A nanobody against archaeal ribosomal protein uL24

The starting design is a nanobody (VHH) that sits against a loop and a neighboring strand of its target, the archaeal large ribosomal subunit protein uL24. All structures and outcomes here are computed, and none has been tested by experiment.

Target: MSSSKKPGKQRKARMLASLKDRANFAKAHASKELRKELKRRSIALRKGDSVKVLRGFHKKFSGKVSGIDRKKSRVFIEGLKLKKSDGTEKPLGMEASTLLVTDVDRSDERRFKALKGK

Starting design: EVQLVESGGGLVQTGDSLRLSCAASGSVLSGNNVAWFRQAPGKQRELVARVASDGETDYADFAKVRFTISRDTAKQTVYLQMSSLRPEDTAVYYCAVLYRGVSYWGQGTQVTVSS

Structure prediction before any mutation:
């Protein structure tokens, strides 16, 4: 059975798909508009995708994905930072589960065709 | 430059009410996420209450009945009204604002609730 179970229940399967593939599982829910276009409820994020934060202190912040931390499954968004006590700023990583994909980066034609399911 | 200053903390007794204030420099509280957090000794900092950019409020479970967050954009001040205080509410209380993608924090105000 090839059921796509939720990440919490799939810890063992994630471990087996594990270290090399972990960063590629940064999936976020697609907006209503994107679901109509792509016929997908979730999209694996890439740099350049547009996202919006759905919950927490940063709720409603939006921007483009600037990077993804494969090891910790963290997503960085342009402009989203923590200000440290010494005045320096560092990027703030978000869990993909807190994000909504509002648009996908279409510059990679092969990815975009795959997303539409040819 | 964003500056936040908390005030209104102090020593109170179980059952008392207390209002915390957070004064912000400039117009940073209008249309931005603002929140109160607390940190008890030996514990992680935890969210108490948040008011989103559109005015929507969210509360931690322990705060839903007893605490109210509000803001006065004319005074650039955020309040946390706390009622029915318990010893478990003893902590340093911090305010925070998300301004242009950067979170800014105050220095905190101590709240101590005696039995």
């Amino acid at each position: 059975m090839s059921s796509s179970k939720k990440p919490g229940k799939q810890r063992k399967a994630r471990m087996l798909a594990s270290l090399k593939d972990r960063a590629n599982f940064a999936k976020a829910h697609a907006s209503k508009e994107l679901r109509k276009e792509l016929k997908r409820r979730s999209i694996a994020l890439r740099k350049g995708d547009s996202v919006k934060v759905l919950r927490g202190f940063h709720k409603k912040f939006s921007g483009k994905v600037s990077g993804i931390d494969r090891k910790k499954s963290r997503v960085f968004i342009e402009g989203l930072k923590l200000k440290k006590s010494d005045g320096t700023e560092k990027p703030l990583g978000m869990e993909a589960s807190t994000l909504l994909v509002t648009d996908v980066d279409r510059s990679d034609e092969r990815r975009f065709k795959a997303l539409k399911g040819k | 430059e964003v500056q936040l200053v908390e005030s209104g903390g102090g020593l109170v007794q179980t059952g008392d009410s207390l209002r915390l204030s957070c004064a912000a420099s400039g117009s940073v509280l209008s249309g931005n996420n603002v929140a109160w957090f607390r940190q008890a000794p030996g514990k992680q900092r935890e969210l108490v209450a948040r008011v989103a950019s559109d005015g929507e409020t969210d509360y931690a479970d322990f705060a839903k009945v007893r605490f109210t967050i509000s803001r006065d954009t004319a005074k650039q001040t955020v309040y946390l009204q706390m009622s029915s205080l318990r010893p478990e509410d003893t902590a340093v209380y911090y305010c925070a604002v998300l301004y242009r993608g950067v979170s800014y924090w105050g220095q905190g105000t101590q709240v101590t609730v005696s039995s």

Residues are numbered sequentially along each chain, not by an antibody scheme. The binder's A35, F37, R50, A96 and L98 surround the target's loop residue F57, while D54 and E56 in CDR2 form salt bridges with target K60 and K59. CDR3 meets the target strand at K81 and K83. Each design is compared with the parent sequence, meaning the best one so far.

Which is predicted to bind more tightly, the parent sequence or a design with R50->K, D54->F and S103->F? The parent sequence. In CDR2, R50 hydrogen-bonds to the backbone of target G56 and D54 pairs with target K60, while S103 in CDR3 only grazes the target. Phenylalanine cannot keep the salt bridge, but the design has no reliable pose, and no single replacement can be blamed.

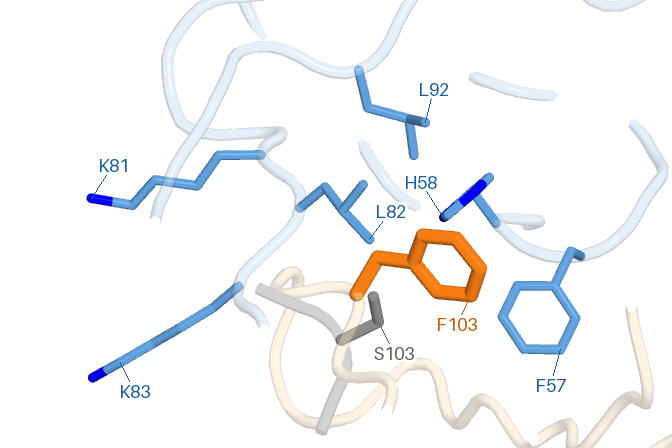
S103->F near target F57, H58 and L82, with the old side chain gray, the new one orange and target residues blue. Dashes in these pictures mark polar contacts in a single prediction; only those that persist from model to model count as bonds in the text.

Is L98->V a predicted improvement? No, it is a step backward. L98 in CDR3 rests against target F57 and H58. The model cannot place the new design with confidence, perhaps because the shorter valine falls short of those rings.

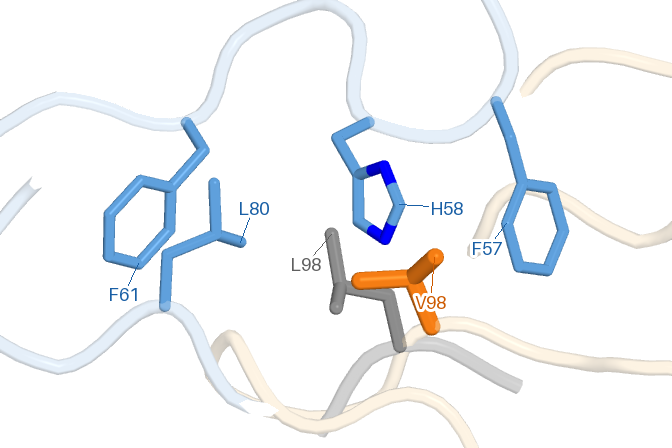
L98->V with target F57, H58, F61 and L80.

Does a design with L98->F, R100->S and V102->T lose predicted affinity? Yes, affinity is lost. These CDR3 replacements alter the leucine against target F57 and H58, an arginine that brushes target G79, and the valine against target K83. No dependable pose emerges, and their effects cannot be separated.

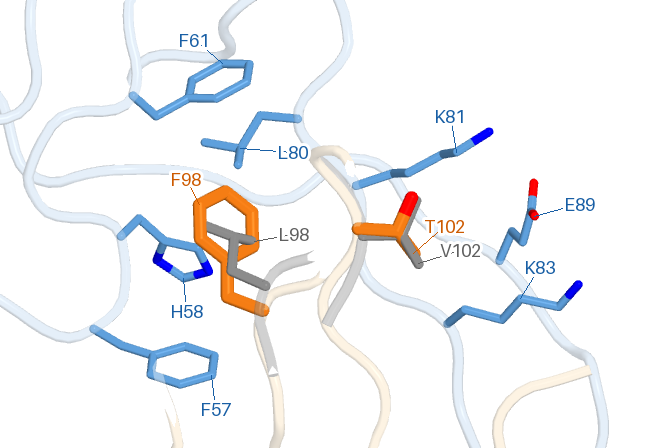
L98->F and V102->T with target F57, H58, K81 and K83.

True or false: V102->T with S103->E would boost predicted affinity. True, it goes up, and both are carried forward. T102 lies against target K81 as well as K83. Where serine hardly touched, E103 reaches target F57, L82 and L92 and hydrogen-bonds to H58. Its backbone also bonds to the backbone of target K81 and K83, as one strand pairs with another, and binder L98 gains contact with target L80. Most new contacts involve E103, though the credit belongs to the pair.

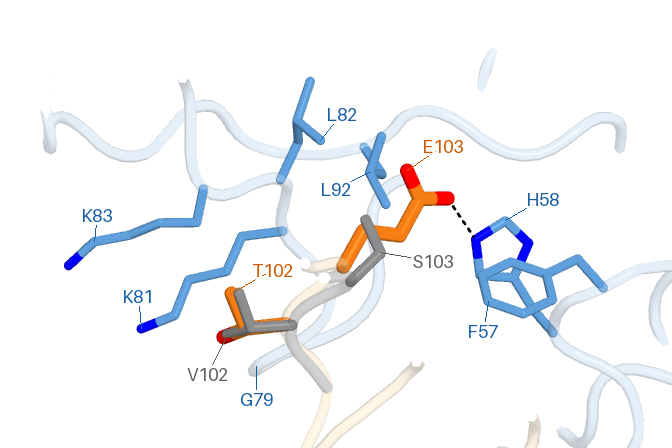
S103->E and V102->T with target H58, K81, L82 and K83.

Which does the model expect to bind more tightly, the E103->T design or the parent sequence? The parent sequence does. The new design's placement is uncertain. Threonine is probably too short to lie along target L82 and L92 and still reach H58, as glutamate does.

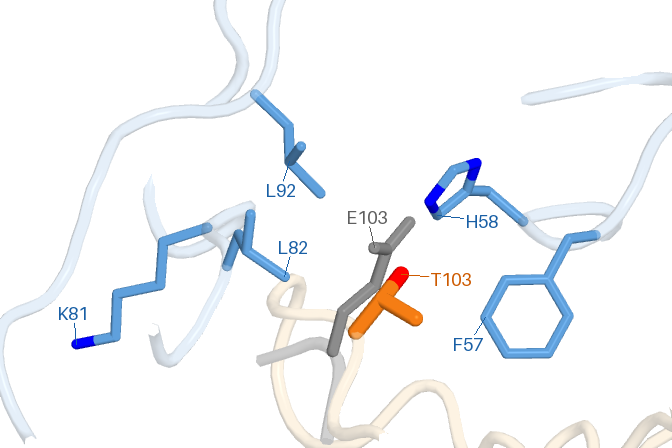
E103->T, laid onto the parent's pose, with target H58, L82 and L92.

Does D54->N improve predicted binding? No, it sets it back, and no trustworthy pose is found. Asparagine keeps aspartate's size but drops its charge, which suggests that the salt bridge to target K60 helps this parent.

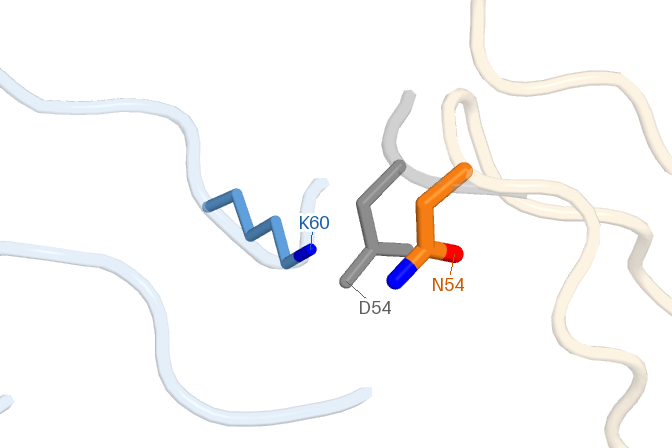
D54->N beside target K60.

Is T102->P expected to cost affinity? Yes, a great deal. T102 rests on target K81 and K83, between two binder residues that bond to the target's backbone. Proline restricts backbone shape and lacks an amide hydrogen, so it may spoil that pairing, though the pose is too uncertain to tell.

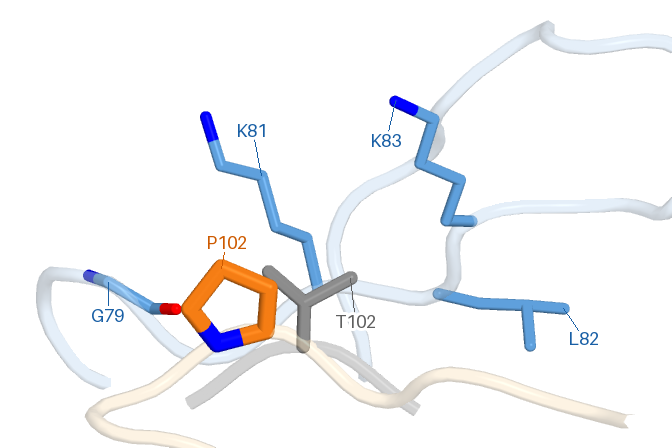
T102->P with target K81, L82 and K83.

True or false: G101->E would raise predicted affinity. False; it goes down, and the design finds no settled position. G101 makes a backbone hydrogen bond with target K81. Although glutamate might seem to suit a lysine-rich target, this part of CDR3 probably needs glycine's small size or flexibility.

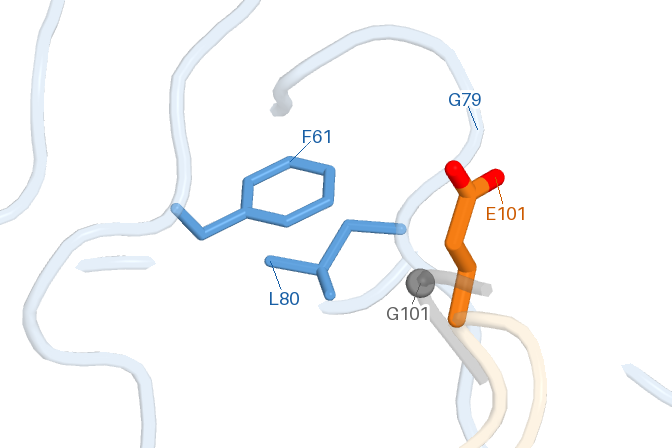
G101->E near target F61, G79 and L80.

Which has the tighter predicted binding, the R50->S design or the parent sequence? The R50->S design, which becomes the new parent. R50 leans on target F57 and K59, putting its positive charge close to that lysine, whereas S50 makes no lasting contact. Relief of repulsion plausibly outweighs the lost packing. The lysine tried here earlier would have kept the charge.

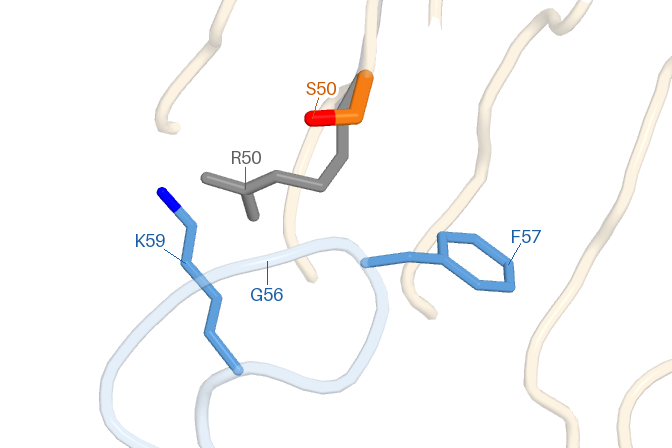
R50->S with target G56, F57 and K59.

Is E103->A an improvement in the model? No, it is a large step backward, with no credible pose. Alanine can still make backbone bonds but cannot hydrogen-bond to target H58 or cover much of L82 and L92, so glutamate's side chain itself appears to matter.

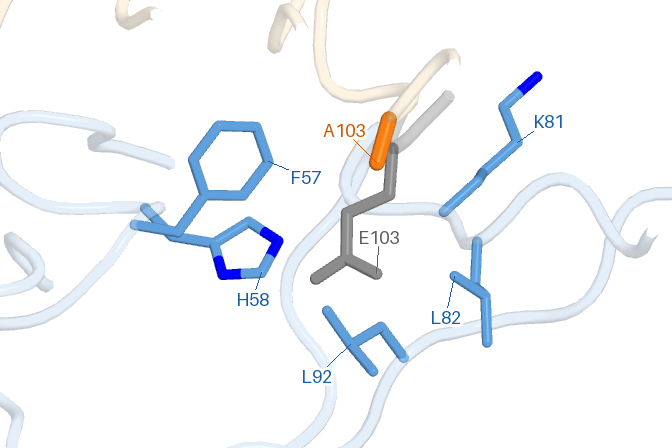
E103->A with target H58, L82 and L92.

Does a design with N33->D, V97->Y and L98->F lose predicted affinity? No, it gains affinity, and all three are kept. F98 extends leucine's contacts with target F57 and H58 to F61 and L80, and binder W105 now meets target L82 and bonds to the backbone of K83. In CDR1, D33 gives up asparagine's hydrogen bonds to the backbone of target F57 and K59, while Y97, like valine, only skims F57. Both CDR2 salt bridges and A96's packing on target F57 also go. Fuller hydrophobic packing may compensate, but F98 is not tested alone and has already appeared in a losing combination.

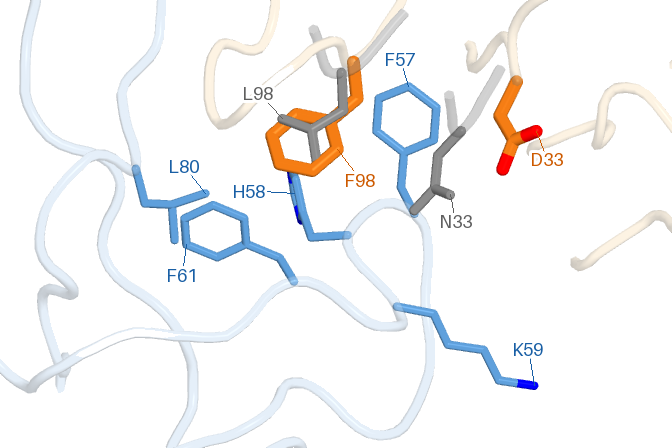
L98->F and N33->D with target F57, H58, K59, F61 and L80.

True or false: T102->W would strengthen predicted binding. False; it falls sharply. Threonine now touches only target K81, while tryptophan touches K81, K83 and E89. The added contacts do not explain the loss; the bulky ring may sit poorly beside the paired backbones.

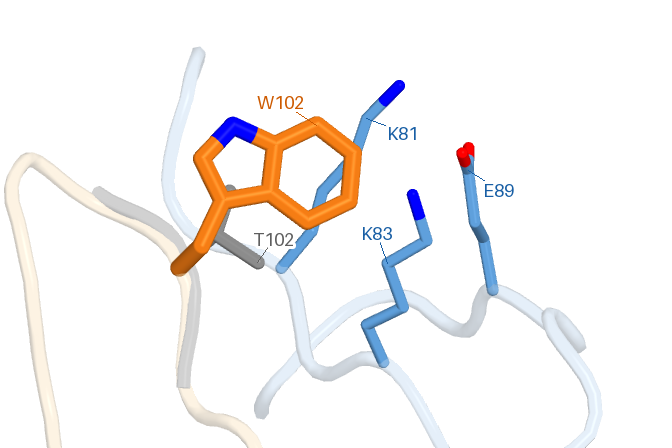
T102->W with target K81, K83 and E89.

Which is modelled to bind more tightly, the parent sequence or a design with D58->E, F98->S and Y104->K? The parent sequence, by a wide margin. Binder D58 has no regular contact to lose, but serine removes the ring that lies against target F57, H58, F61 and L80, and lysine puts a positive charge where Y104 rests on target K83. Either could hurt, and without a firm pose the cause stays open.

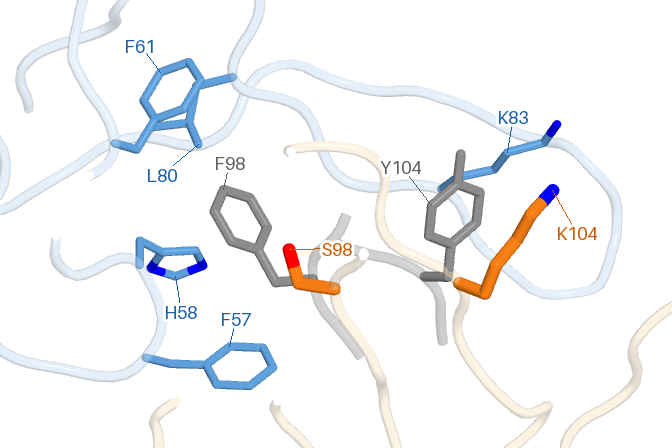
F98->S and Y104->K, laid onto the parent's pose, with target F57, F61, L80 and K83.

Do V34->L, Y97->H and F98->L together improve predicted binding? No, they make it much worse. Binder positions 34 and 97 scarcely touch target F57 before or after. L98 keeps target F57 and H58 but loses F61 and L80. New contacts, from E103 to target H58 and from W105 to the backbone of target S85, do not rescue the design. This supports a role for F98 without isolating it.

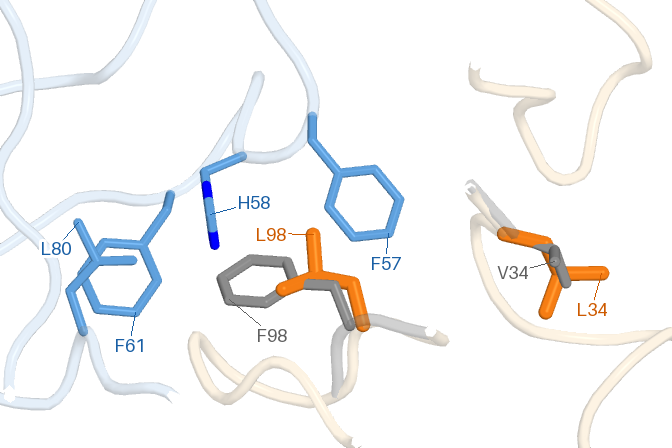
F98->L and V34->L with target F57, H58, F61 and L80.

Does Y99->E lose predicted affinity? No, affinity is about the same, and the parent sequence stays. Neither side chain at this CDR3 position holds a contact with the target. A salt bridge from binder E1 to target K83 disappears at little apparent cost.

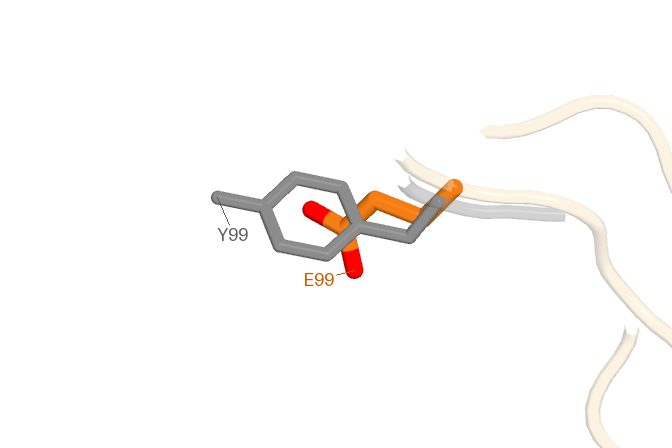
Y99->E, with no target residue close enough to be drawn.

True or false: A96->F, G101->F and E103->Q would boost predicted affinity. False; it drops steeply, and the pose is unresolved. Large rings replace an alanine at the edge of target F57 and the glycine bonded to target K81, while glutamine removes the charge next to target H58. Crowding and a weaker hydrogen bond are both possible causes.

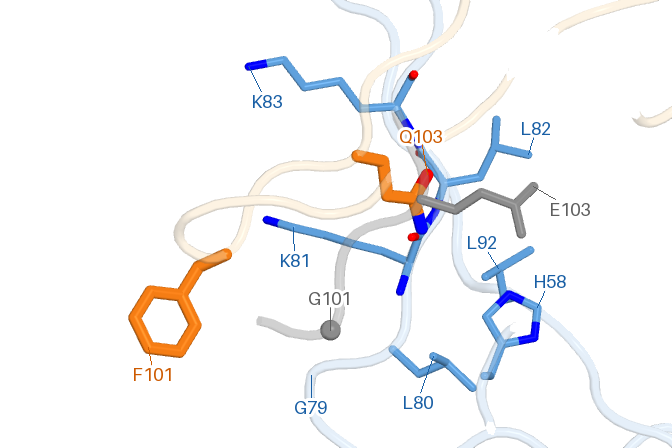
E103->Q and G101->F, laid onto the parent's pose, with target H58, L80, K81 and L82.

Which is expected to bind more tightly, the V34->M design or the parent sequence? The V34->M design, and the replacement is kept. Both residues at this CDR1 position make only glancing contact with target F57, but binder W105 gains packing on target K84. Direct contacts do not explain the gain, which may come from a shift within the nanobody.

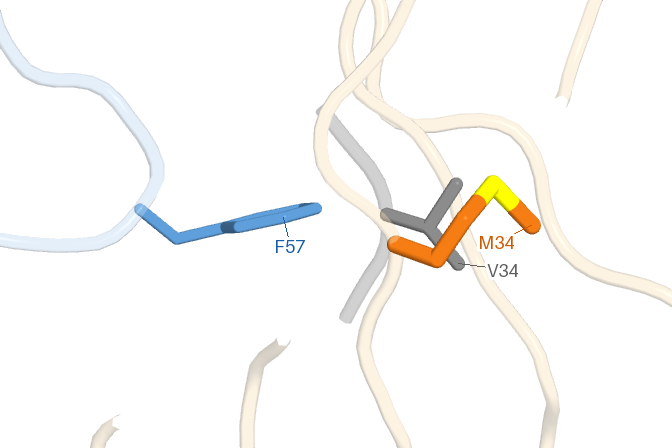
V34->M near target F57.

The V34->M design is the best overall, with a confidently modelled interface and far better predicted binding than the start. It carries N33->D, V34->M, R50->S, V97->Y, L98->F, V102->T and S103->E.

Final design: EVQLVESGGGLVQTGDSLRLSCAASGSVLSGNDMAWFRQAPGKQRELVASVASDGETDYADFAKVRFTISRDTAKQTVYLQMSSLRPEDTAVYYCAYFYRGTEYWGQGTQVTVSS

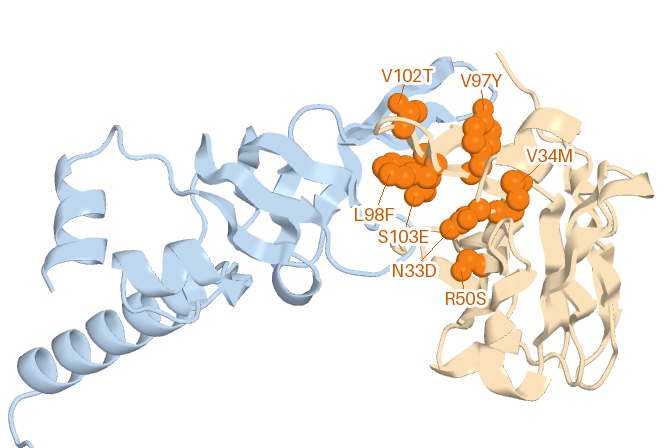
The final complex, with the target pale blue, the binder pale orange and side chains that differ from the start as orange spheres.

The predictions favor a binder that surrounds target F57 with hydrophobic side chains and pairs its backbone with the target strand at K81 and K83. A35, F37 and F98 do the first job, with phenylalanine at 98 also reaching target H58, F61 and L80 in the later designs. For the second, they favor glycine at 101, a modest side chain such as threonine at 102, and glutamate at 103 to bond to target H58 and lie along L82 and L92. Aromatic Y104 and W105 cover target L82 to K84, while E1 and Q44 add polar contacts with target K83 and R74.

The predictions argue against positive charge at binder position 50 near target K59, short side chains at 98 or 103, a bulky or charged replacement for G101, and proline or tryptophan at 102. Added negative charge helps in them only selectively, even on this lysine-rich surface.